An antibody Fv against a DUF3892 domain-containing protein

Target, a DUF3892 domain-containing protein: MNDKAKIIKVRKNAQGDITDVMLNDGNVYSVNDAVALAKDHKIEGINVGQAKNGREYLRSNPNDIQSDNLDNLPVF

Starting Fv: VH: QVQLVQSGAEVKKPGASVKVSCKAFGYTFTGSAIHWVRQAPGQGLEWVGWILINYGLTNYAQKFQGRVTMTRDTSISTAYMELSRLRSDDTAVYYCARRLLSQYYLDIWGQGTMVTVSS VL: DIQMTQSPSSVSASVGDRVTIACRASESIEDGVNWYQQRPGKAPQLLIYAADKLESGVPSRFSGSGSGTDFTLTINSLQPEDFATYYCQQSGDGSWTFGGGTKLEIK

Structure prediction before any mutation:
């Protein structure tokens, strides 16, 4: 299996933080599962950032110029 | 109707391996993760790890890293846990438990599989 | 790993009593605590998720509270079927841990 996952929609809390993602397999994943997939390089165009408080979050790769940028994805 | 059904009890000698199966019924298997949790006789629950079914990604407790392998076969809705280089303190009931994706809890548990490791 | 310290390890109480079981996380996990009941010889069953949310079919005498590091499970008006061991469990970072358990004995 060599198909990388792709985030197609995001869910955000009231603070604007991503709490869930929909991947191109049609499933909704928690941000914690998505972080695990991203760390294993299973999500196209995505890496993992760390906030000052140590919390991990999803981040678009610096060279990603397509509609894959997390800020541009539909919210669900 | 939703349930997880595990394979039967196993008796093994130290140094052997055991593979426990967990068959899912009544829901979309690929929409879940399967966790494995064990319980030695008279002891508490110990998390072994999880597998995200659709991608096969695993996460193991550090204690089991290098000795446990979790796999699945989506065509028959079955998850597996294999524990190698068994020793007597691996004697336990091994449970599988379902986590629906985007959930943070185990809502359905299998009946448990007793694994006994003795000389 | 986030450790979960559960207390007491056992408690004896009478039918009708109110019992409180505590669980402390080694670091903040917001509301990332679940509670499970395990009757003797049976698999665990989910009671409470996200610190204070009751699973479907669980009697309303069970309640959960807390956030951050300190969490409690409360059983109001104990019933004979509540004789069991109770476990807290954290899901804060993808690696999971259980508390050591609290055995509840009915007098």
């Amino acid at each position: 299996m060599n198909d990388k996952a792709k985030i197609i929609k995001v869910r955000k809390n009231a603070q604007g933080d991503i709490t869930d993602v929909m991947l191109n397999d049609g499933n909704v994943y928690s941000v914690n599962d998505a972080v695990a997939l991203a760390k294993d390089h299973k999500i196209e165009g995505i890496n993992v950032g760390q906030a000052k408080n140590g919390r991990e979050y999803l981040r678009s790769n610096p060279n990603d110029i397509q509609s894959d940028n997390l800020d541009n994805l539909p919210v669900f | 109707q939703v349930q997880l059904v595990q394979s039967g009890a196993e008796v093994k000698k130290p140094g052997a391996s055991v593979k426990v199966s967990c068959k899912a019924f009544g829901y979309t298997f690929t929409g879940s993760a399967i966790h494995w949790v064990r319980q030695a006789p008279g002891q508490g629950l110990e998390w072994v790890g999880w597998i995200l079914i659709n991608y096969g990604l695993t996460n193991y407790a550090q204690k089991f890293q290098g000795r446990v392998t979790m796999t699945r076969d989506t065509s028959i809705s079955t998850a597996y846990m294999e524990l190698s280089r068994l020793r007597s303190d691996d004697t336990a009931v091994y449970y599988c438990a379902r986590r629906l994706l985007s959930q943070y809890y185990l809502d359905i548990w299998g009946q448990g599989t007793m694994v006994t490791v003795s000389s | 790993d986030i450790q979960m310290t559960q207390s007491p390890s056992s408690v004896s109480a009478s039918v009708g009593d109110r019992v409180t079981i505590a669980c402390r996380a080694s670091e903040s996990i917001e509301d990332g605590v679940n509670w499970y009941q395990q009757r003797p010889g049976k698999a665990p069953q989910l009671l409470i998720y996200a610190a204070d949310k009751l699973e479907s079919g669980v009697p309303s005498r069970f309640s959960g509270s807390g956030s951050g590091t300190d969490f409690t499970l409360t059983i109001n008006s104990l019933q004979p079927e509540d004789f069991a061991t109770y476990y807290c469990q954290q899901s804060g970072d993808g690696s999971w841990t259980f508390g050591g358990g609290t055995k509840l004995e009915i007098k």

The site spans a helical stretch of the target from N32 to D40 and neighboring strands and loops. Heavy-chain CDR-H2 covers target Y29, A36 and L37, while CDR-H3 lies along target N27 to S30 and reaches D33. Numbering is sequential along each chain. All structures and outcomes are computed, not measured, with each effect judged by comparing predicted interfaces. Each design is made from the best so far, the incumbent, and compared with it.

Heavy-chain S102L enlarges a CDR-H3 serine that rests against target V28. The calculation strongly disfavors it. No reliable pose emerges, so a lack of room for leucine is only a guess.

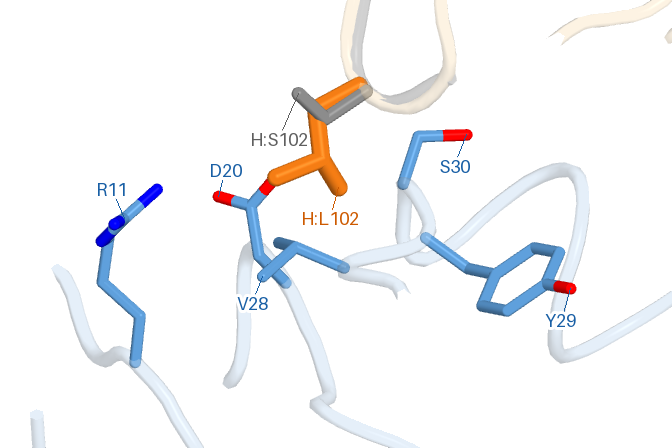
Heavy-chain S102L laid onto the incumbent's pose near target V28, Y29 and S30, with the old side chain gray, the new one orange and target residues blue. Here and below, any dashes link polar atoms that lie close in one sampled model; the description keeps to bonds found in a majority of the models.

Heavy-chain L52Y replaces a CDR-H2 leucine lying against target D33 and L37. This design is strongly disfavored and cannot be placed with confidence. The ring may be too bulky to sit beside the helix.

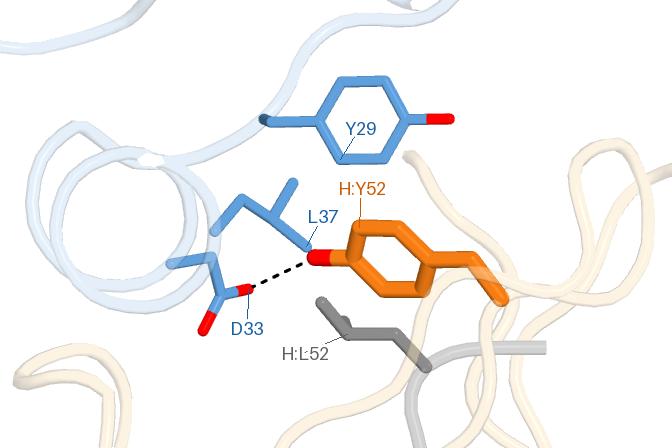
Heavy-chain L52Y with target Y29, D33 and L37.

Light-chain G92F adds a side chain where CDR-L3 only grazes target N32. The calculation favors it, and it becomes the incumbent. The residue's backbone now hydrogen-bonds to target N32 and its ring meets target R55, whose flat, charged end plausibly suits an aromatic partner.

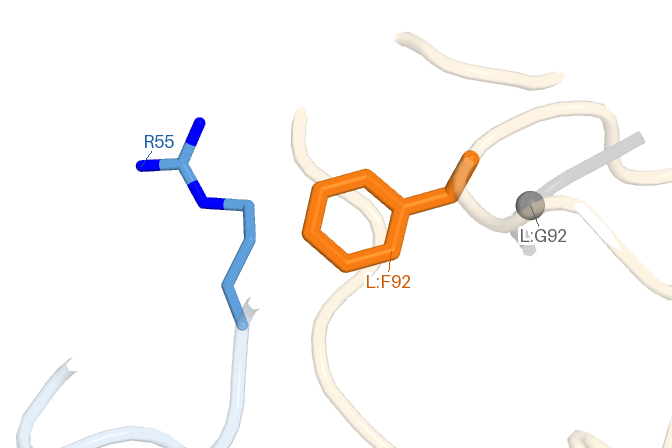
Light-chain G92F with target R55.

Heavy-chain L52M/light-chain F92L changes both the leucine on target D33 and L37 and the ring on target R55. The pair is disfavored. Both positions keep their partners, and methionine adds target Y29. Heavy-chain Y104 gains target N32, while heavy-chain Y55 stops packing against target D25. These contacts offer no clear explanation, and neither substitution can be blamed alone.

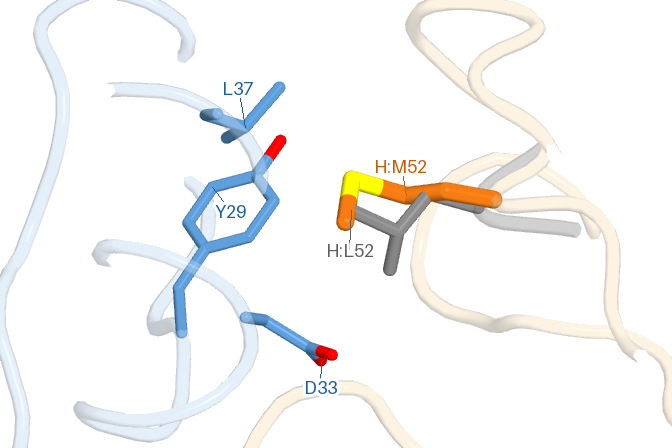
Heavy-chain L52M with target Y29, D33 and L37.

Light-chain F92L/D93G replaces the same ring along with an aspartate that brushes target N32. The calculation disfavors the combination. Leucine keeps the backbone bond to target N32 but misses R55, glycine makes no lasting contact, and heavy-chain Y55 loses its hydrogen bond to target D25. Both designs carrying light-chain F92L fall behind, which suggests, without isolating it, that the ring matters.

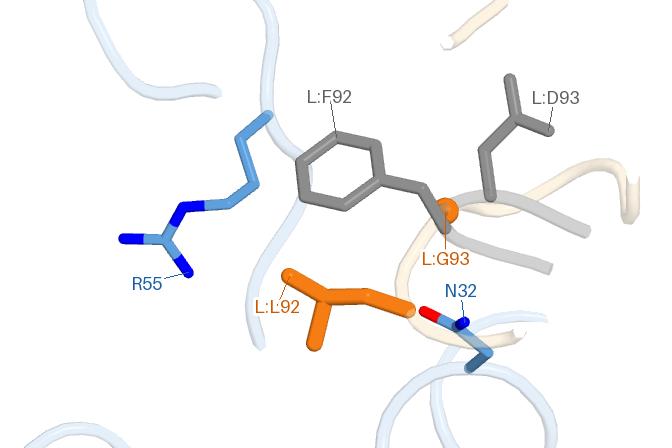
Light-chain F92L/D93G with target N32 and R55.

Heavy-chain R99Y exchanges the CDR-H3 arginine that forms a salt bridge with target D33. It is strongly disfavored, with no dependable pose. The likely cost is the charge pair, which neutral tyrosine cannot supply.

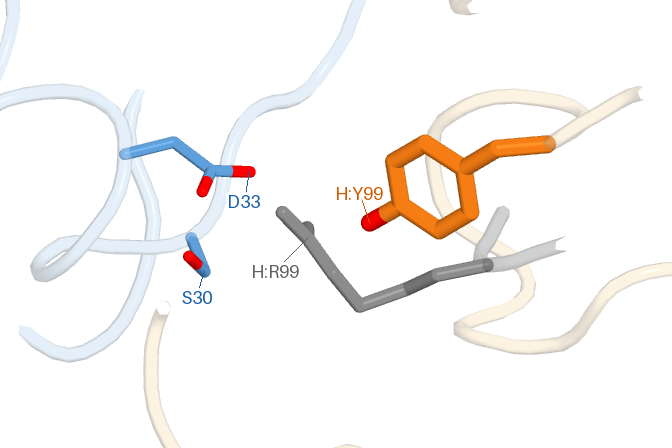
Heavy-chain R99Y with target S30 and D33.

Heavy-chain L52I/Y55F alters the leucine on target D33 and L37, and a tyrosine that lies among target A5, L23, Y29 and L37 and hydrogen-bonds to D25. Favored by the calculation, the pair is carried forward. Isoleucine keeps target D33, while phenylalanine retains the nonpolar partners and trades target D25 for K42. Heavy-chain Y104 gains contact with target N32 and a bond to the V31 backbone. A largely nonpolar patch may suit phenylalanine, but the credit cannot be divided.

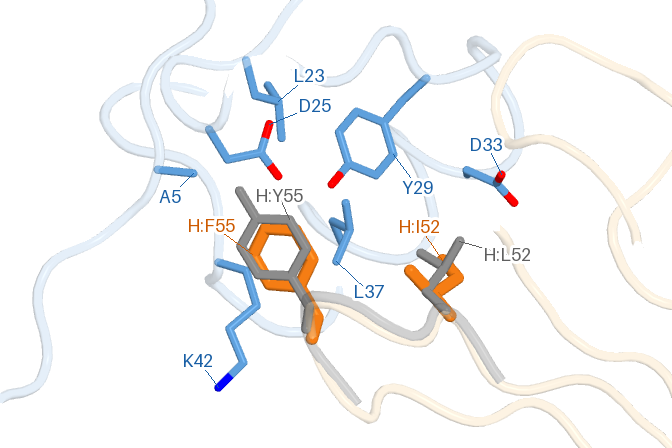
Heavy-chain L52I/Y55F with target A5, L23, D25, Y29, D33, L37 and K42.

Heavy-chain R99Y is now made in this incumbent, again replacing the partner of target D33. The calculation disfavors it. The pose shifts, with tyrosine touching target Y29 and bonding to the V28 backbone, and CDR-H2 contacts rearrange. The new interactions apparently do not repay the lost salt bridge.

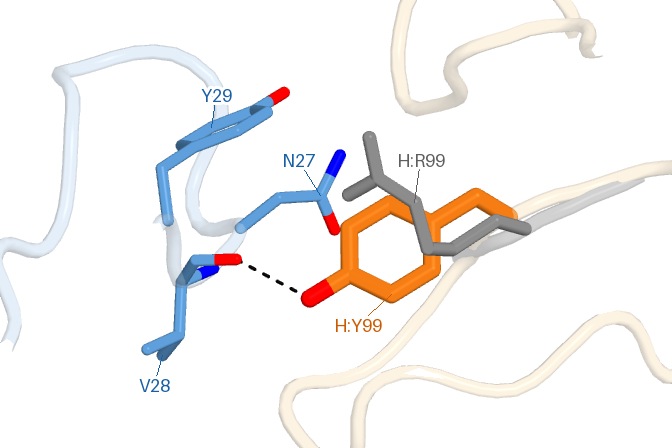
Heavy-chain R99Y with target N27, V28 and Y29, the old binder laid onto the new pose.

Heavy-chain I52F puts a ring where isoleucine meets target D33. The design is strongly disfavored. The ring reaches target Y29, D33 and L37, but heavy-chain F55 loses target L37 and K42, and heavy-chain L101 loses a backbone bond to target S30. Together with the tyrosine result, this suggests that an aromatic here crowds its neighbors.

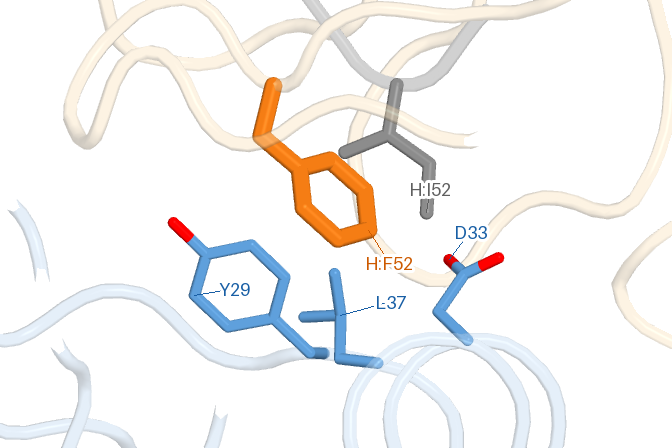
Heavy-chain I52F with target Y29, D33 and L37.

Heavy-chain F55L shrinks the residue set among target A5, L23, Y29, L37 and K42. The calculation is about indifferent, and the incumbent stays. Leucine touches target L23, D25 and Y29. Heavy-chain W50 and I52 gain contacts as heavy-chain L57 loses some, so repacking may compensate for the smaller side chain.

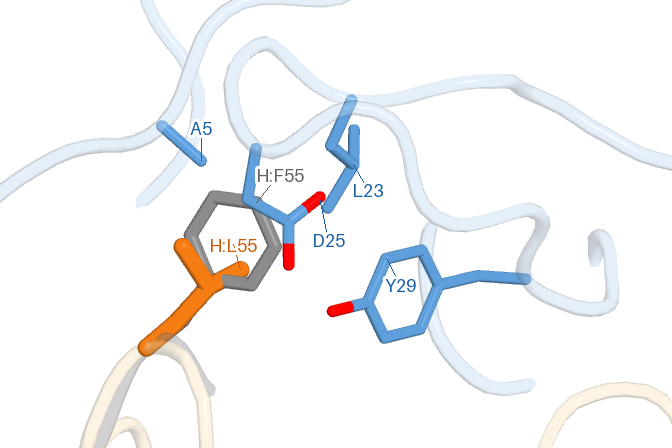
Heavy-chain F55L with target A5, L23, D25 and Y29, the old binder laid onto the new pose.

Heavy-chain L101K places a charge where leucine lies against target N27 and Y29 and pairs backbones with S30. The calculation strongly disfavors it. Lysine keeps these contacts and adds target V28, although heavy-chain T30 loses target N27 and heavy-chain F55 loses target A5. Partly burying a charge may be the main cost.

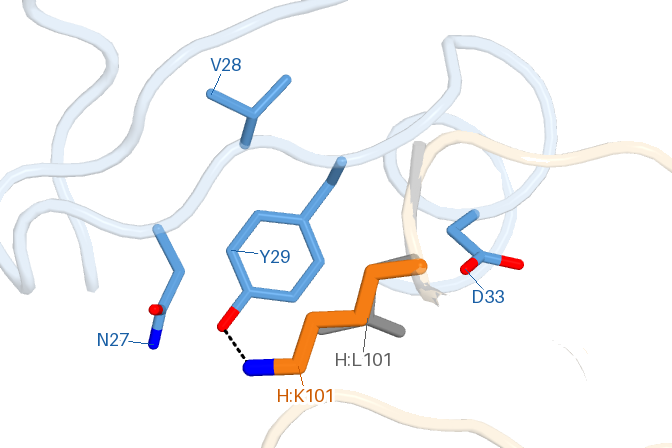
Heavy-chain L101K with target N27, V28, Y29 and D33.

Heavy-chain Y104F removes the hydroxyl from a CDR-H3 tyrosine that touches target S30 and N32 and bonds to the T19 and V31 backbones. It is disfavored. The packing survives without the hydrogen bonds, perhaps leaving polar target groups covered but unpaired.

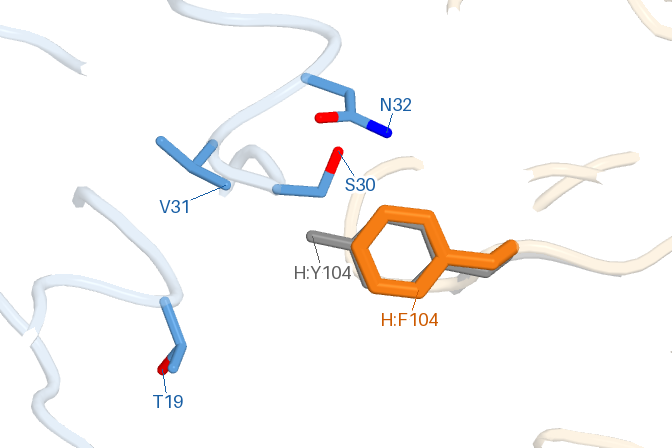
Heavy-chain Y104F with target T19, S30, V31 and N32.

Heavy-chain Y104N swaps the same tyrosine for a short amide. The result is roughly a tie, and tyrosine is retained. Asparagine only skims target S30, so the hydrogen bonds appear dispensable. Unlike phenylalanine, it may leave this polar surface open to water.

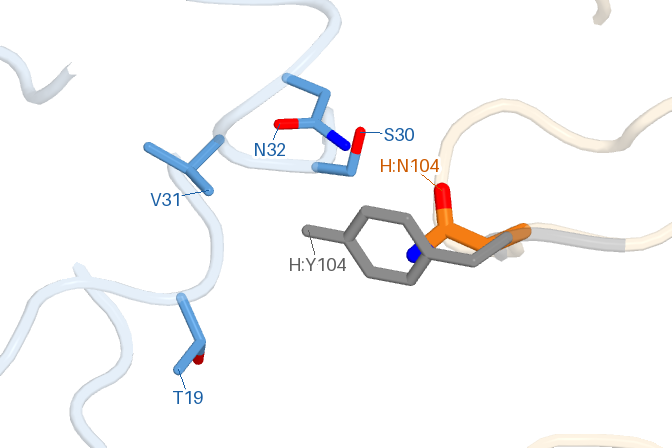
Heavy-chain Y104N with target T19, S30, V31 and N32.

Heavy-chain L57V shortens a CDR-H2 residue resting on target A36, L37 and D40. The calculation favors this design, which becomes the incumbent. Valine keeps those partners and adds target K42. Heavy-chain I52 reaches target L37 and heavy-chain Y104 bonds to target D20, while hydrogen bonds to target N27, S30 and V31 lapse. The compact side chain may let the loop settle better against the helix.

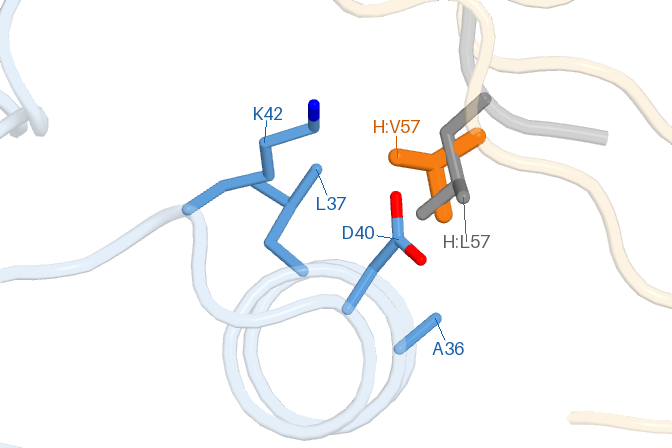
Heavy-chain L57V with target A36, L37, D40 and K42.

Light-chain G94V replaces a CDR-L3 glycine in faint contact with target N32. It is disfavored by the calculation. Valine packs against target N32 and light-chain D93 forms a salt bridge with target R55, gains that leave the outcome unexplained. The loop may need glycine's backbone freedom.

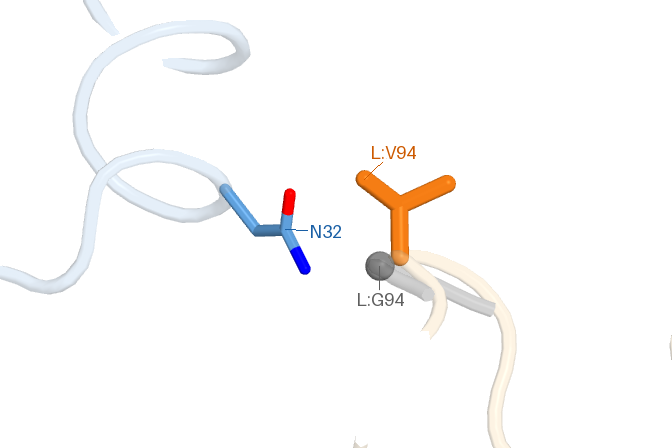
Light-chain G94V with target N32.

Heavy-chain I52V trims the residue against target D33 and L37. The calculation shows no clear preference, so isoleucine stays. Valine holds the same partners, suggesting that the extra carbon contributes little.

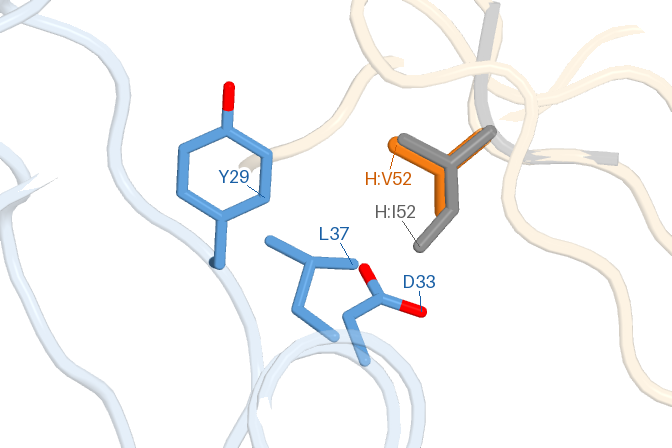
Heavy-chain I52V with target Y29, D33 and L37.

Heavy-chain W50I replaces the CDR-H2 tryptophan that touches target A36. The outcome is about neutral, and the incumbent stands. Isoleucine scarcely reaches target D33, so the large ring probably carries little of the interface.

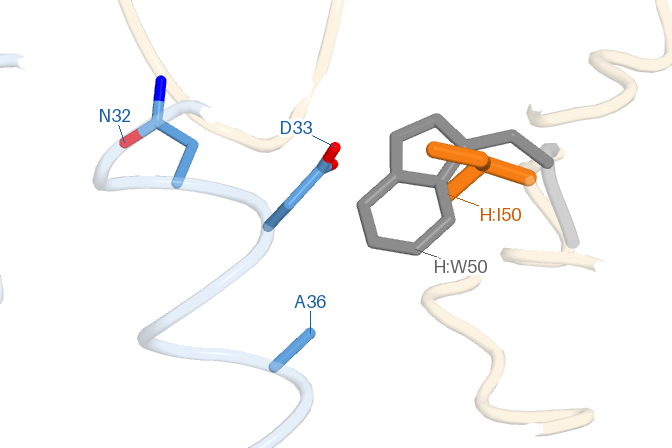
Heavy-chain W50I with target N32, D33 and A36.

The best design combines heavy-chain L52I/Y55F/L57V with light-chain G92F. The calculation strongly favors it over the start and models its interface with confidence.

Its sequence: VH: QVQLVQSGAEVKKPGASVKVSCKAFGYTFTGSAIHWVRQAPGQGLEWVGWIIINFGVTNYAQKFQGRVTMTRDTSISTAYMELSRLRSDDTAVYYCARRLLSQYYLDIWGQGTMVTVSS VL: DIQMTQSPSSVSASVGDRVTIACRASESIEDGVNWYQQRPGKAPQLLIYAADKLESGVPSRFSGSGSGTDFTLTINSLQPEDFATYYCQQSFDGSWTFGGGTKLEIK

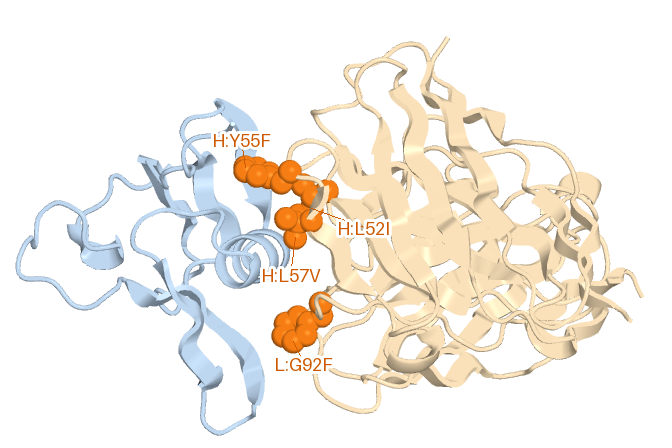
The whole final complex, with the target pale blue, the binder pale orange and side chains that differ from the start as orange spheres.

The predictions favor a nonpolar CDR-H2 fitted around target L37, with isoleucine or valine at heavy-chain 52, phenylalanine or leucine at 55, and compact valine at 57. In CDR-H3 they favor arginine at heavy-chain 99 opposite target D33, leucine at heavy-chain 101 over target Y29, and small serine at heavy-chain 102. Heavy-chain 104 accepts tyrosine or asparagine, both bearing polar groups, and heavy-chain 50 accepts tryptophan or isoleucine. CDR-L3 does best with phenylalanine at light-chain 92, against target R55, and glycine at light-chain 94.

The predictions argue against aromatics at heavy-chain 52, loss of the charge at 99, lysine at 101, added bulk at 102 and a ring without its hydroxyl at 104. On this surface, matching size and polarity appears to matter more than adding contacts.